User: The target is a bacterial DUF721 domain-containing protein: MKRKKFSIKPSQIPDIKTVLNETLKGSSLRLLLNKGVIINLFNEIINSLNPIFNSTVKVEDLNLKTKIIVVNVKNSTVKNEIFMYRSYIMNMINEKAGKKVINKIIFK

The starting binder is a nanobody, numbered sequentially along its chain: QVQLVESGGGLVQVGGSLRLSCVVSGSSFSGAIIGWYRQAPGKRREMVADILPNGGTDYAGSVKGRFTISRDNAKKTSYLQMNNVKPEDTGVYYCRLYSSGDYWGQGTQVTVSS

In silico complex, binder last:
Amino acid sequence: MKRKKFSIKPSQIPDIKTVLNETLKGSSLRLLLNKGVIINLFNEIINSLNPIFNSTVKVEDLNLKTKIIVVNVKNSTVKNEIFMYRSYIMNMINEKAGKKVINKIIFK
Amino acid sequence: QVQLVESGGGLVQVGGSLRLSCVVSGSSFSGAIIGWYRQAPGKRREMVADILPNGGTDYAGSVKGRFTISRDNAKKTSYLQMNNVKPEDTGVYYCRLYSSGDYWGQGTQVTVSS
């Protein structure tokens, strides 16, 4: 069984603007996209919307073939609030990734 | 019924300035995200700027430092201040509202002439 792993370490990237700027400077216009990079994009975007989301919203699953991300939200008020931003979150993930990587968010 | 009405488009000379407005009705505004997009002839619609409820902004690289997005929650209005315009800024500019739904305005034409 062969699984290719990308060497990008999400925990070492402080925000998405920094990652994009470094990539453009390095003459590469394409990020290597894996589950970790996409989950980082999700977490960065929800943090910019409301920092409380980071402690309450957890990515449970991401399927790269179906392009479905599943998130668990412990609080029903937060769940209703973040649901309102679902279209924005998906659009920003896909724009920052440079291609469509997410087409649906499931909130549990 | 949610409506977004853009205005302020027109002809502007290279290096000039123009301010676009987007007035929103029929939806709560203060908790919504506002985006500005543009579409040049023969090209895909692209993001220009967005502004979060808390005032946080983001810009496309091609307009950063030249355009400024803002919002006035009392007037349910977003503005896009376009400074130092270039020929490549020509296109139809659309307002987008991310709220309980995802809504678009009809667009306003901006034409940059030399």

All structures and changes in binding here are computed, not measured.

Is the binder's Ile33 to Val mutation predicted to improve on the starting design?

Expert: No, it is a step backward. Ile33, in CDR1, rests against the target's Tyr85 and Tyr88, while the valine candidate has no reliable placement. Losing a methyl group may loosen that fit in this setting.

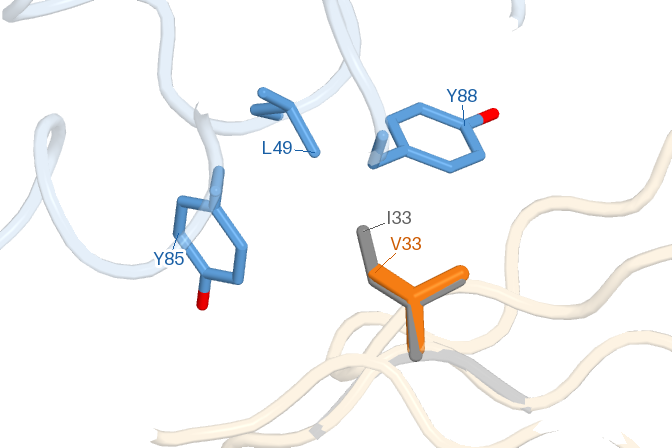
Ile33 to Val beside Leu49, Tyr85 and Tyr88, with the old side chain gray, the new one orange and target residues blue. The close-ups each come from a single predicted structure, whose polar contacts are dashed; the description keeps to bonds found in a majority of the models.

User: Would Pro53 to Ala be preferred over the working design?

Expert: No, neither is predicted to bind better. Both residues only graze the target's Tyr85 from CDR2, so little seems to be at stake. Proline stays.

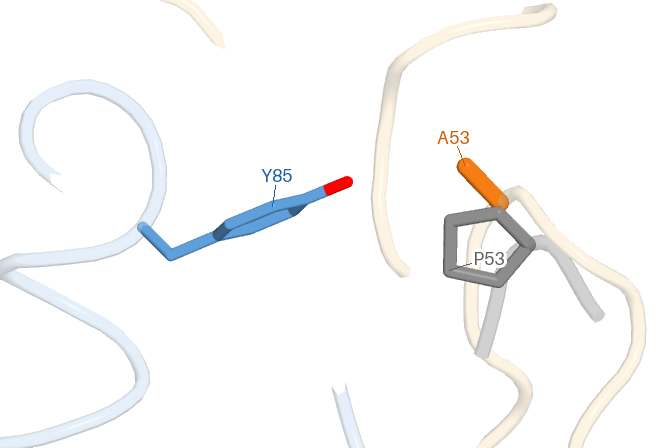
Pro53 to Ala near the target's Tyr85.

User: Quick check on Tyr98 to Met: gain, loss or wash?

Expert: A predicted loss. Tyr98, in CDR3, lies against the target's Ser87 and Tyr88, and with methionine the complex becomes uncertain. A flexible chain probably substitutes poorly for a flat ring.

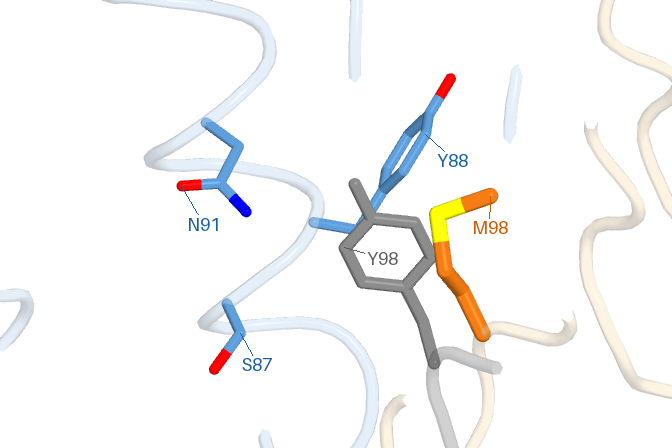
Tyr98 to Met with the target's Ser87, Tyr88 and Asn91.

User: What does Ser100 to Gly do to binding?

Expert: It enhances predicted binding, and this becomes the working design. Serine only brushes the target's Arg86, whereas glycine makes a backbone-to-backbone hydrogen bond with its Met84. The binder's Tyr98 also gains a hydrogen bond to the target's Asn91. Having no side chain may let CDR3 settle closer.

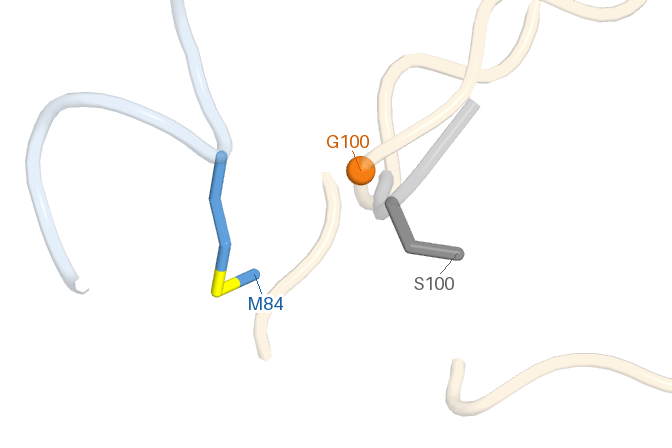
Ser100 to Gly beside the target's Met84.

User: Is Ser99 to Phe expected to be an improvement?

Expert: Yes, a large one, and it is kept. Serine at this CDR3 position has no lasting contact, but phenylalanine nestles against the target's Met84 and Tyr85. The ring likely buries hydrophobic surface that serine leaves unused.

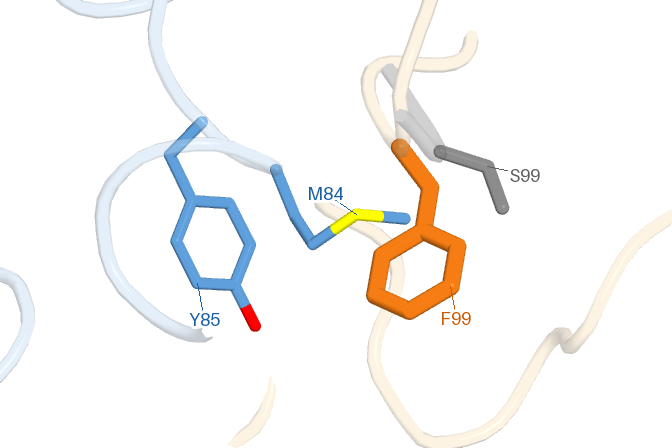
Ser99 to Phe with the target's Met84 and Tyr85.

User: Would Phe99 to Val engage the target better?

Expert: No, the working design is predicted to bind far better. The ring's contact with the target's Met84 and Tyr85 gives way to an uncertain complex. Valine is hydrophobic too, but probably too short to span them.

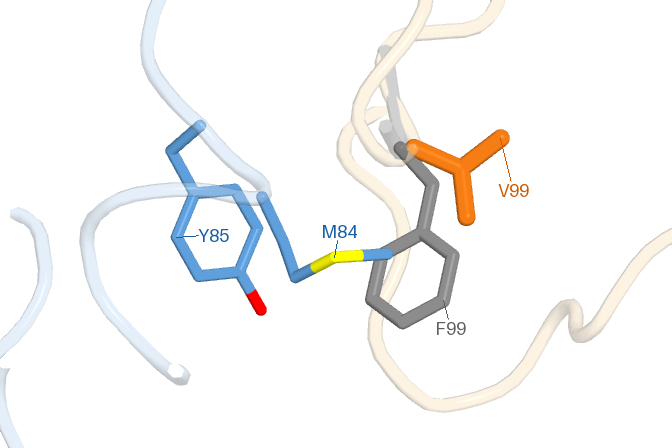
Phe99 to Val with the target's Met84 and Tyr85.

User: Gly31 to Leu: gain, loss or wash?

Expert: A computed wash, so glycine stays. Either residue hydrogen-bonds to the target's Tyr85 through the CDR1 backbone, which may be why the side chain matters little.

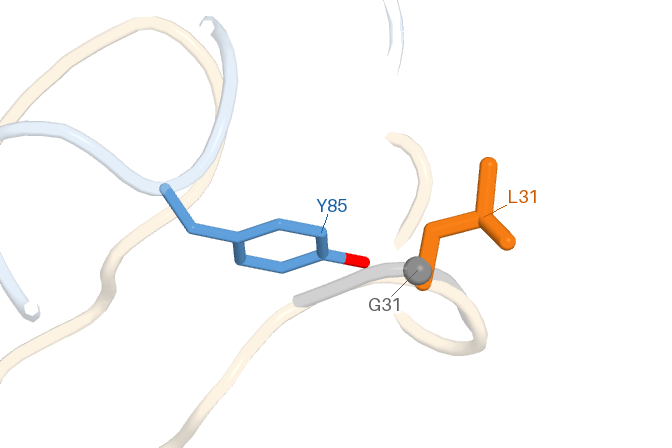
Gly31 to Leu beside the target's Tyr85.

User: Explain what Asp58 to Asn does.

Expert: It improves predicted binding and joins the working design. Asp58, in CDR2, forms a salt bridge with the target's Lys96 in the starting complex, but by now has no stable partner. Asparagine only skims the target's Tyr88, yet the binder's Asp50 regains a hydrogen bond and packing with that tyrosine. Removing a nearby negative charge may help Asp50 settle.

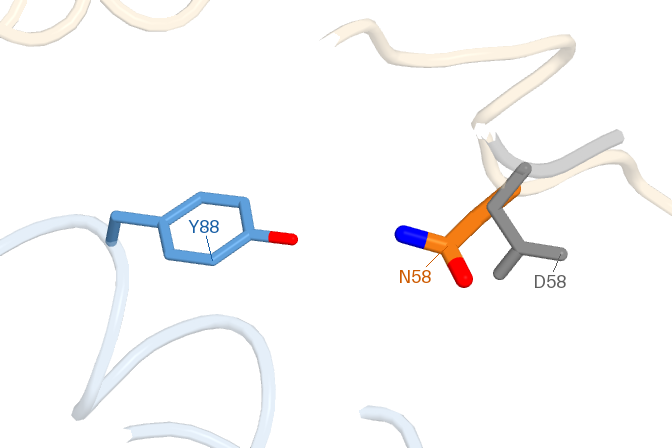
Asp58 to Asn near the target's Tyr88.

User: Are Arg96 to Asp and Gly100 to Leu together predicted to be an improvement?

Expert: No, a large step backward, with no dependable binding arrangement. In the working design, CDR3's Arg96 lightly touches the target's Asn91, and the Gly100 backbone hydrogen-bonds to its Met84 and Arg86. Leucine may crowd that close approach, or the charge reversal may hurt; this candidate cannot separate the two.

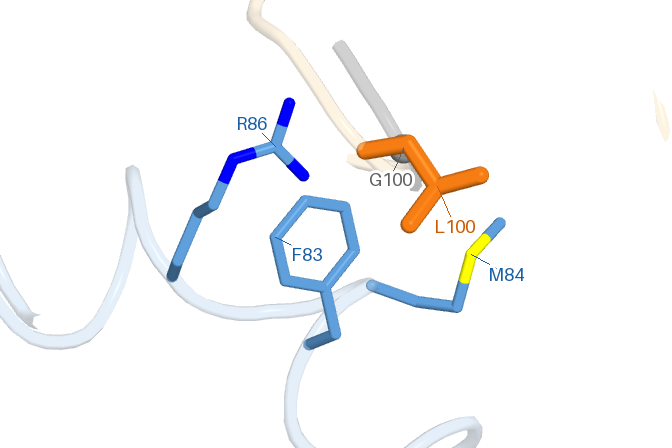
Gly100 to Leu with the target's Phe83, Met84 and Arg86.

User: Would Ile33 to Thr be preferred?

Expert: No, the working design is strongly favored in the prediction. Ile33 now sits against the target's Leu49, Tyr85 and Tyr88, while the threonine candidate cannot be placed reliably. A hydroxyl group probably suits this hydrophobic patch poorly.

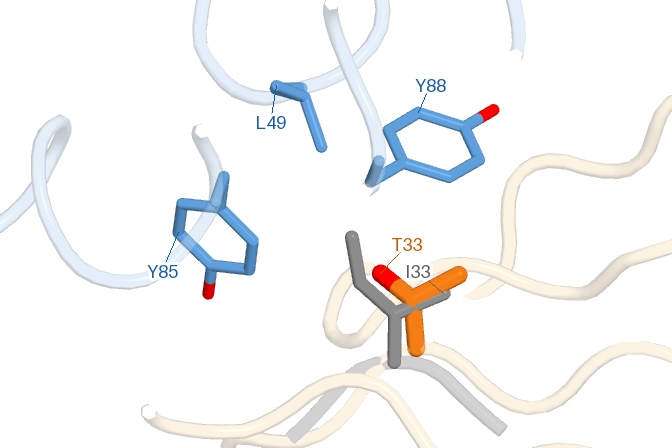
Ile33 to Thr among the target's Leu49, Tyr85 and Tyr88.

User: Pro53 to Leu with Arg96 to Thr: gain, loss or wash?

Expert: A large predicted loss. Leucine leans on the target's Tyr85, as proline now does, and threonine loses arginine's faint contact with the target's Asn91. These small differences do not explain the drop. Both candidates that replace Arg96 fare badly, but each carries a second mutation.

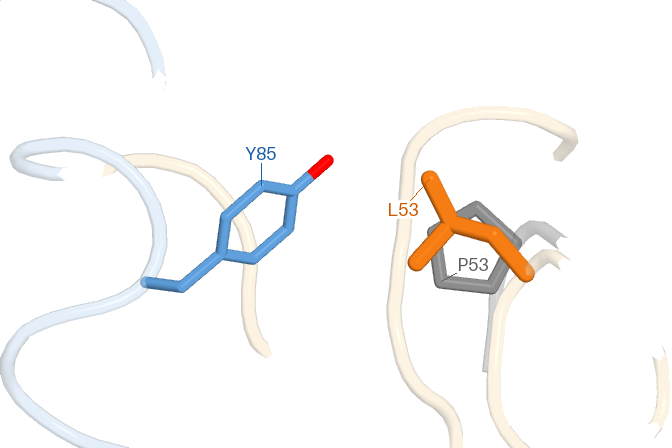
Pro53 to Leu beside the target's Tyr85.

User: What does Asp50 to Gly do to binding?

Expert: It severely impairs predicted binding. Asp50, in CDR2, both touches and hydrogen-bonds to the target's Tyr88, and without its side chain the complex is poorly defined. The carboxylate likely anchors the tyrosine's hydroxyl.

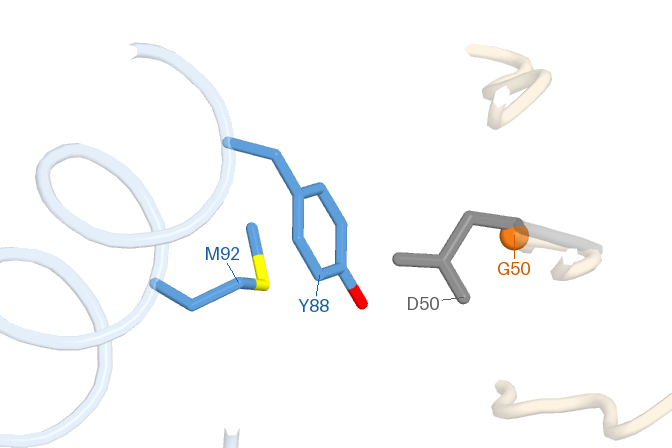
Asp50 to Gly with the target's Tyr88 and Met92.

User: Is Asp102 to Glu predicted to improve on the working design?

Expert: No, it is a step backward. Glutamate keeps this CDR3 position against the target's Ser87 and adds a hydrogen bond to its Asn91, but the binder's Phe99 loses contact with the target's Tyr85. The new bond may come at the cost of more valuable packing.

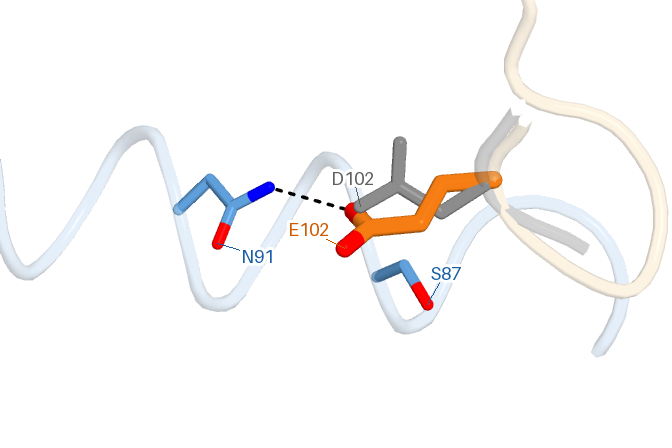
Asp102 to Glu with the target's Ser87 and Asn91.

User: Would Tyr98 to Leu engage the target better?

Expert: No, the working design is expected to bind much better. Leucine still meets the target's Ser87 and Tyr88 but cannot hydrogen-bond to its Asn91. The binder's Asp50 also loses its hold on Tyr88, and its Leu52 parts from the target's Leu49. The ring may help position the wider interface.

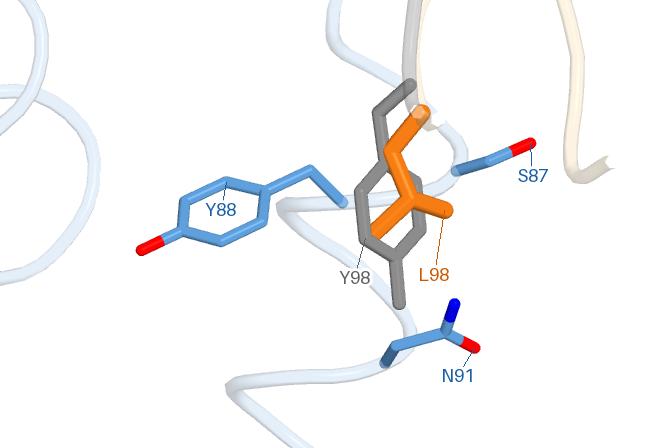
Tyr98 to Leu with the target's Ser87, Tyr88 and Asn91.

User: Quick check on Phe99 to Tyr: gain, loss or wash?

Expert: A predicted wash, and phenylalanine stays. Both rings cover the target's Met84 and Tyr85, so the hydroxyl appears to add nothing.

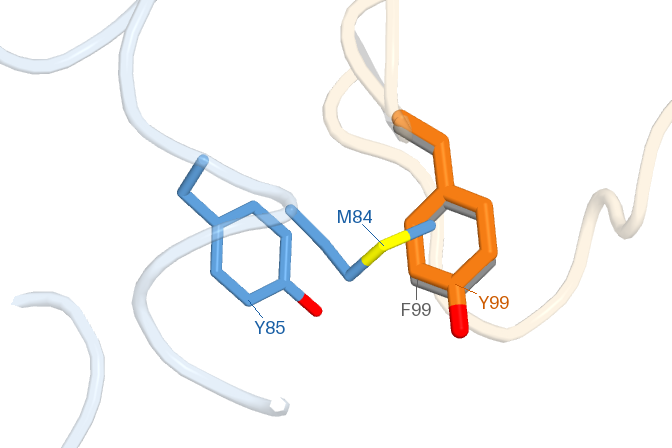
Phe99 to Tyr with the target's Met84 and Tyr85.

User: Explain what Ile33 to Val and Tyr98 to Phe do together.

Expert: They enhance predicted binding, and both enter the working design. Valine keeps the target's Tyr85 and Tyr88 but no longer reaches its Leu49. Phenylalanine lies against the target's Ser87, Tyr88 and Asn91, giving up tyrosine's hydrogen bond. The binder's Tyr37, in the framework, and Arg96 now hydrogen-bond to Asn91 instead, while its Asp102 eases away from Ser87.

Removing the hydroxyl may free Asn91 for those partners, but neither mutation can be credited alone. Valine by itself is unfavorable in the starting design, so its effect may depend on its surroundings.

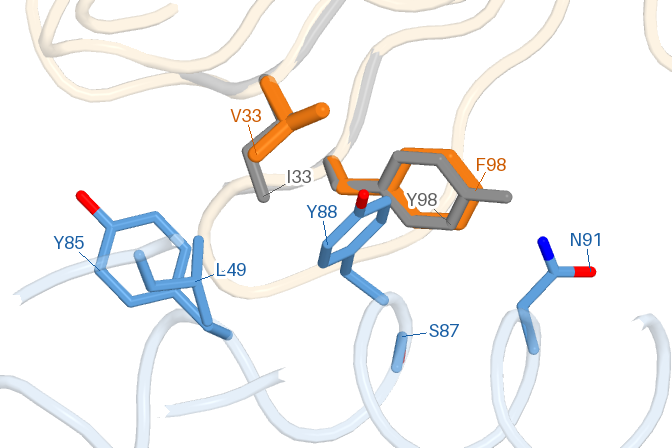
Ile33 to Val and Tyr98 to Phe with the target's Leu49, Tyr85, Ser87, Tyr88 and Asn91.

User: Are Phe98 to Trp and Asp102 to Pro together expected to be an improvement?

Expert: No, a large step backward. Tryptophan touches the same target residues as phenylalanine, and proline grazes the target's Ser87 as aspartate does. However, the binder's Val33 parts from the target's Tyr85, and the hydrogen bonds from binder Tyr37 to target Asn91 and binder Asp50 to target Tyr88 disappear. Either the bulkier ring or a stiffer loop could be responsible.

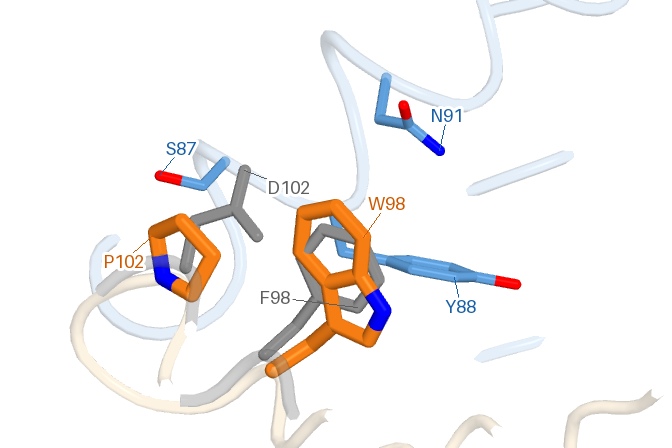
Phe98 to Trp and Asp102 to Pro with the target's Ser87, Tyr88 and Asn91.

User: Would Phe98 to Met be preferred?

Expert: No, the working design is predicted to bind better. Methionine keeps the target's Tyr88 but misses its Ser87 and Asn91. The binder's Asp102 returns to Ser87, but its Asp50 loses the hydrogen bond to Tyr88. Again, a ring seems to fill this site better.

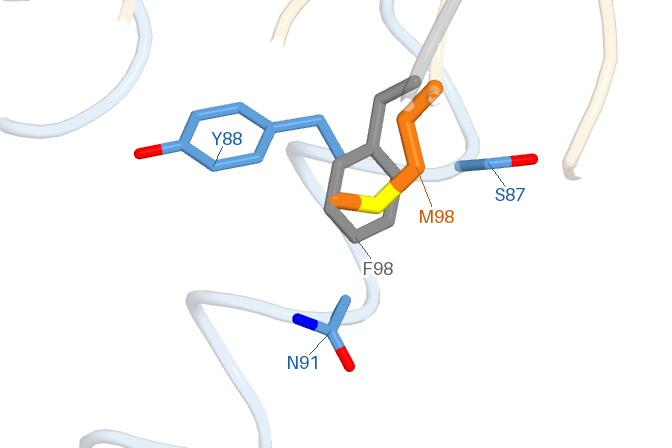
Phe98 to Met with the target's Ser87, Tyr88 and Asn91.

User: Which design is best overall?

Expert: The one carrying Ile33 to Val, Asp58 to Asn, Tyr98 to Phe, Ser99 to Phe and Ser100 to Gly. It is predicted to bind far better than the start, with a confidently modelled interface.

Its sequence is: QVQLVESGGGLVQVGGSLRLSCVVSGSSFSGAVIGWYRQAPGKRREMVADILPNGGTNYAGSVKGRFTISRDNAKKTSYLQMNNVKPEDTGVYYCRLFFGGDYWGQGTQVTVSS

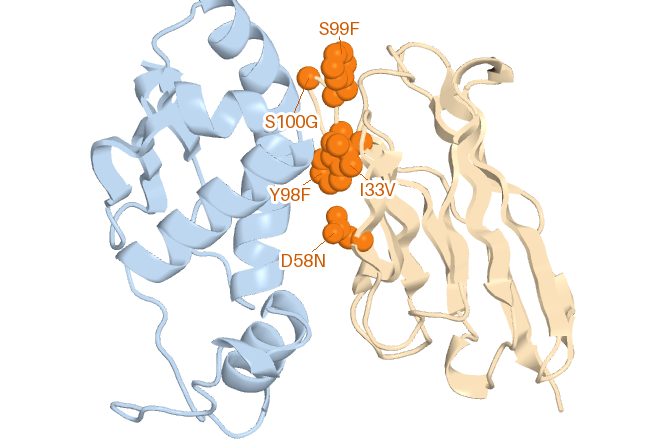
The final complex, with the target pale blue, the binder pale orange and side chains that differ from the start as orange spheres.

User: What does this target want from a binder?

Expert: The predictions favor covering the helical surface around the target's Met84, Tyr85, Ser87, Tyr88 and Asn91. On the binder, that means phenylalanine or tyrosine at 99 against Met84 and Tyr85, and a six-membered aromatic ring at 98 against Ser87 and Tyr88. Position 33 suits a branched hydrophobic residue, with valine favored only in the candidate that also brings Phe98. Glycine at 100 allows backbone hydrogen bonds to the target's Met84 and Arg86.

Among the binder's polar residues, the predictions favor Asp50 bonding to the target's Tyr88, neutral asparagine at 58, and Tyr37 and Arg96 meeting the target's Asn91. The binder's Leu52 and Asn54 extend the interface to the target's Ser48, though neither is varied here.

They disfavor methionine or leucine at 98, small side chains at 99, threonine at 33 and glycine at 50. An extra hydrogen bond, like that from glutamate at 102, is also best avoided when aromatic packing is lost with it.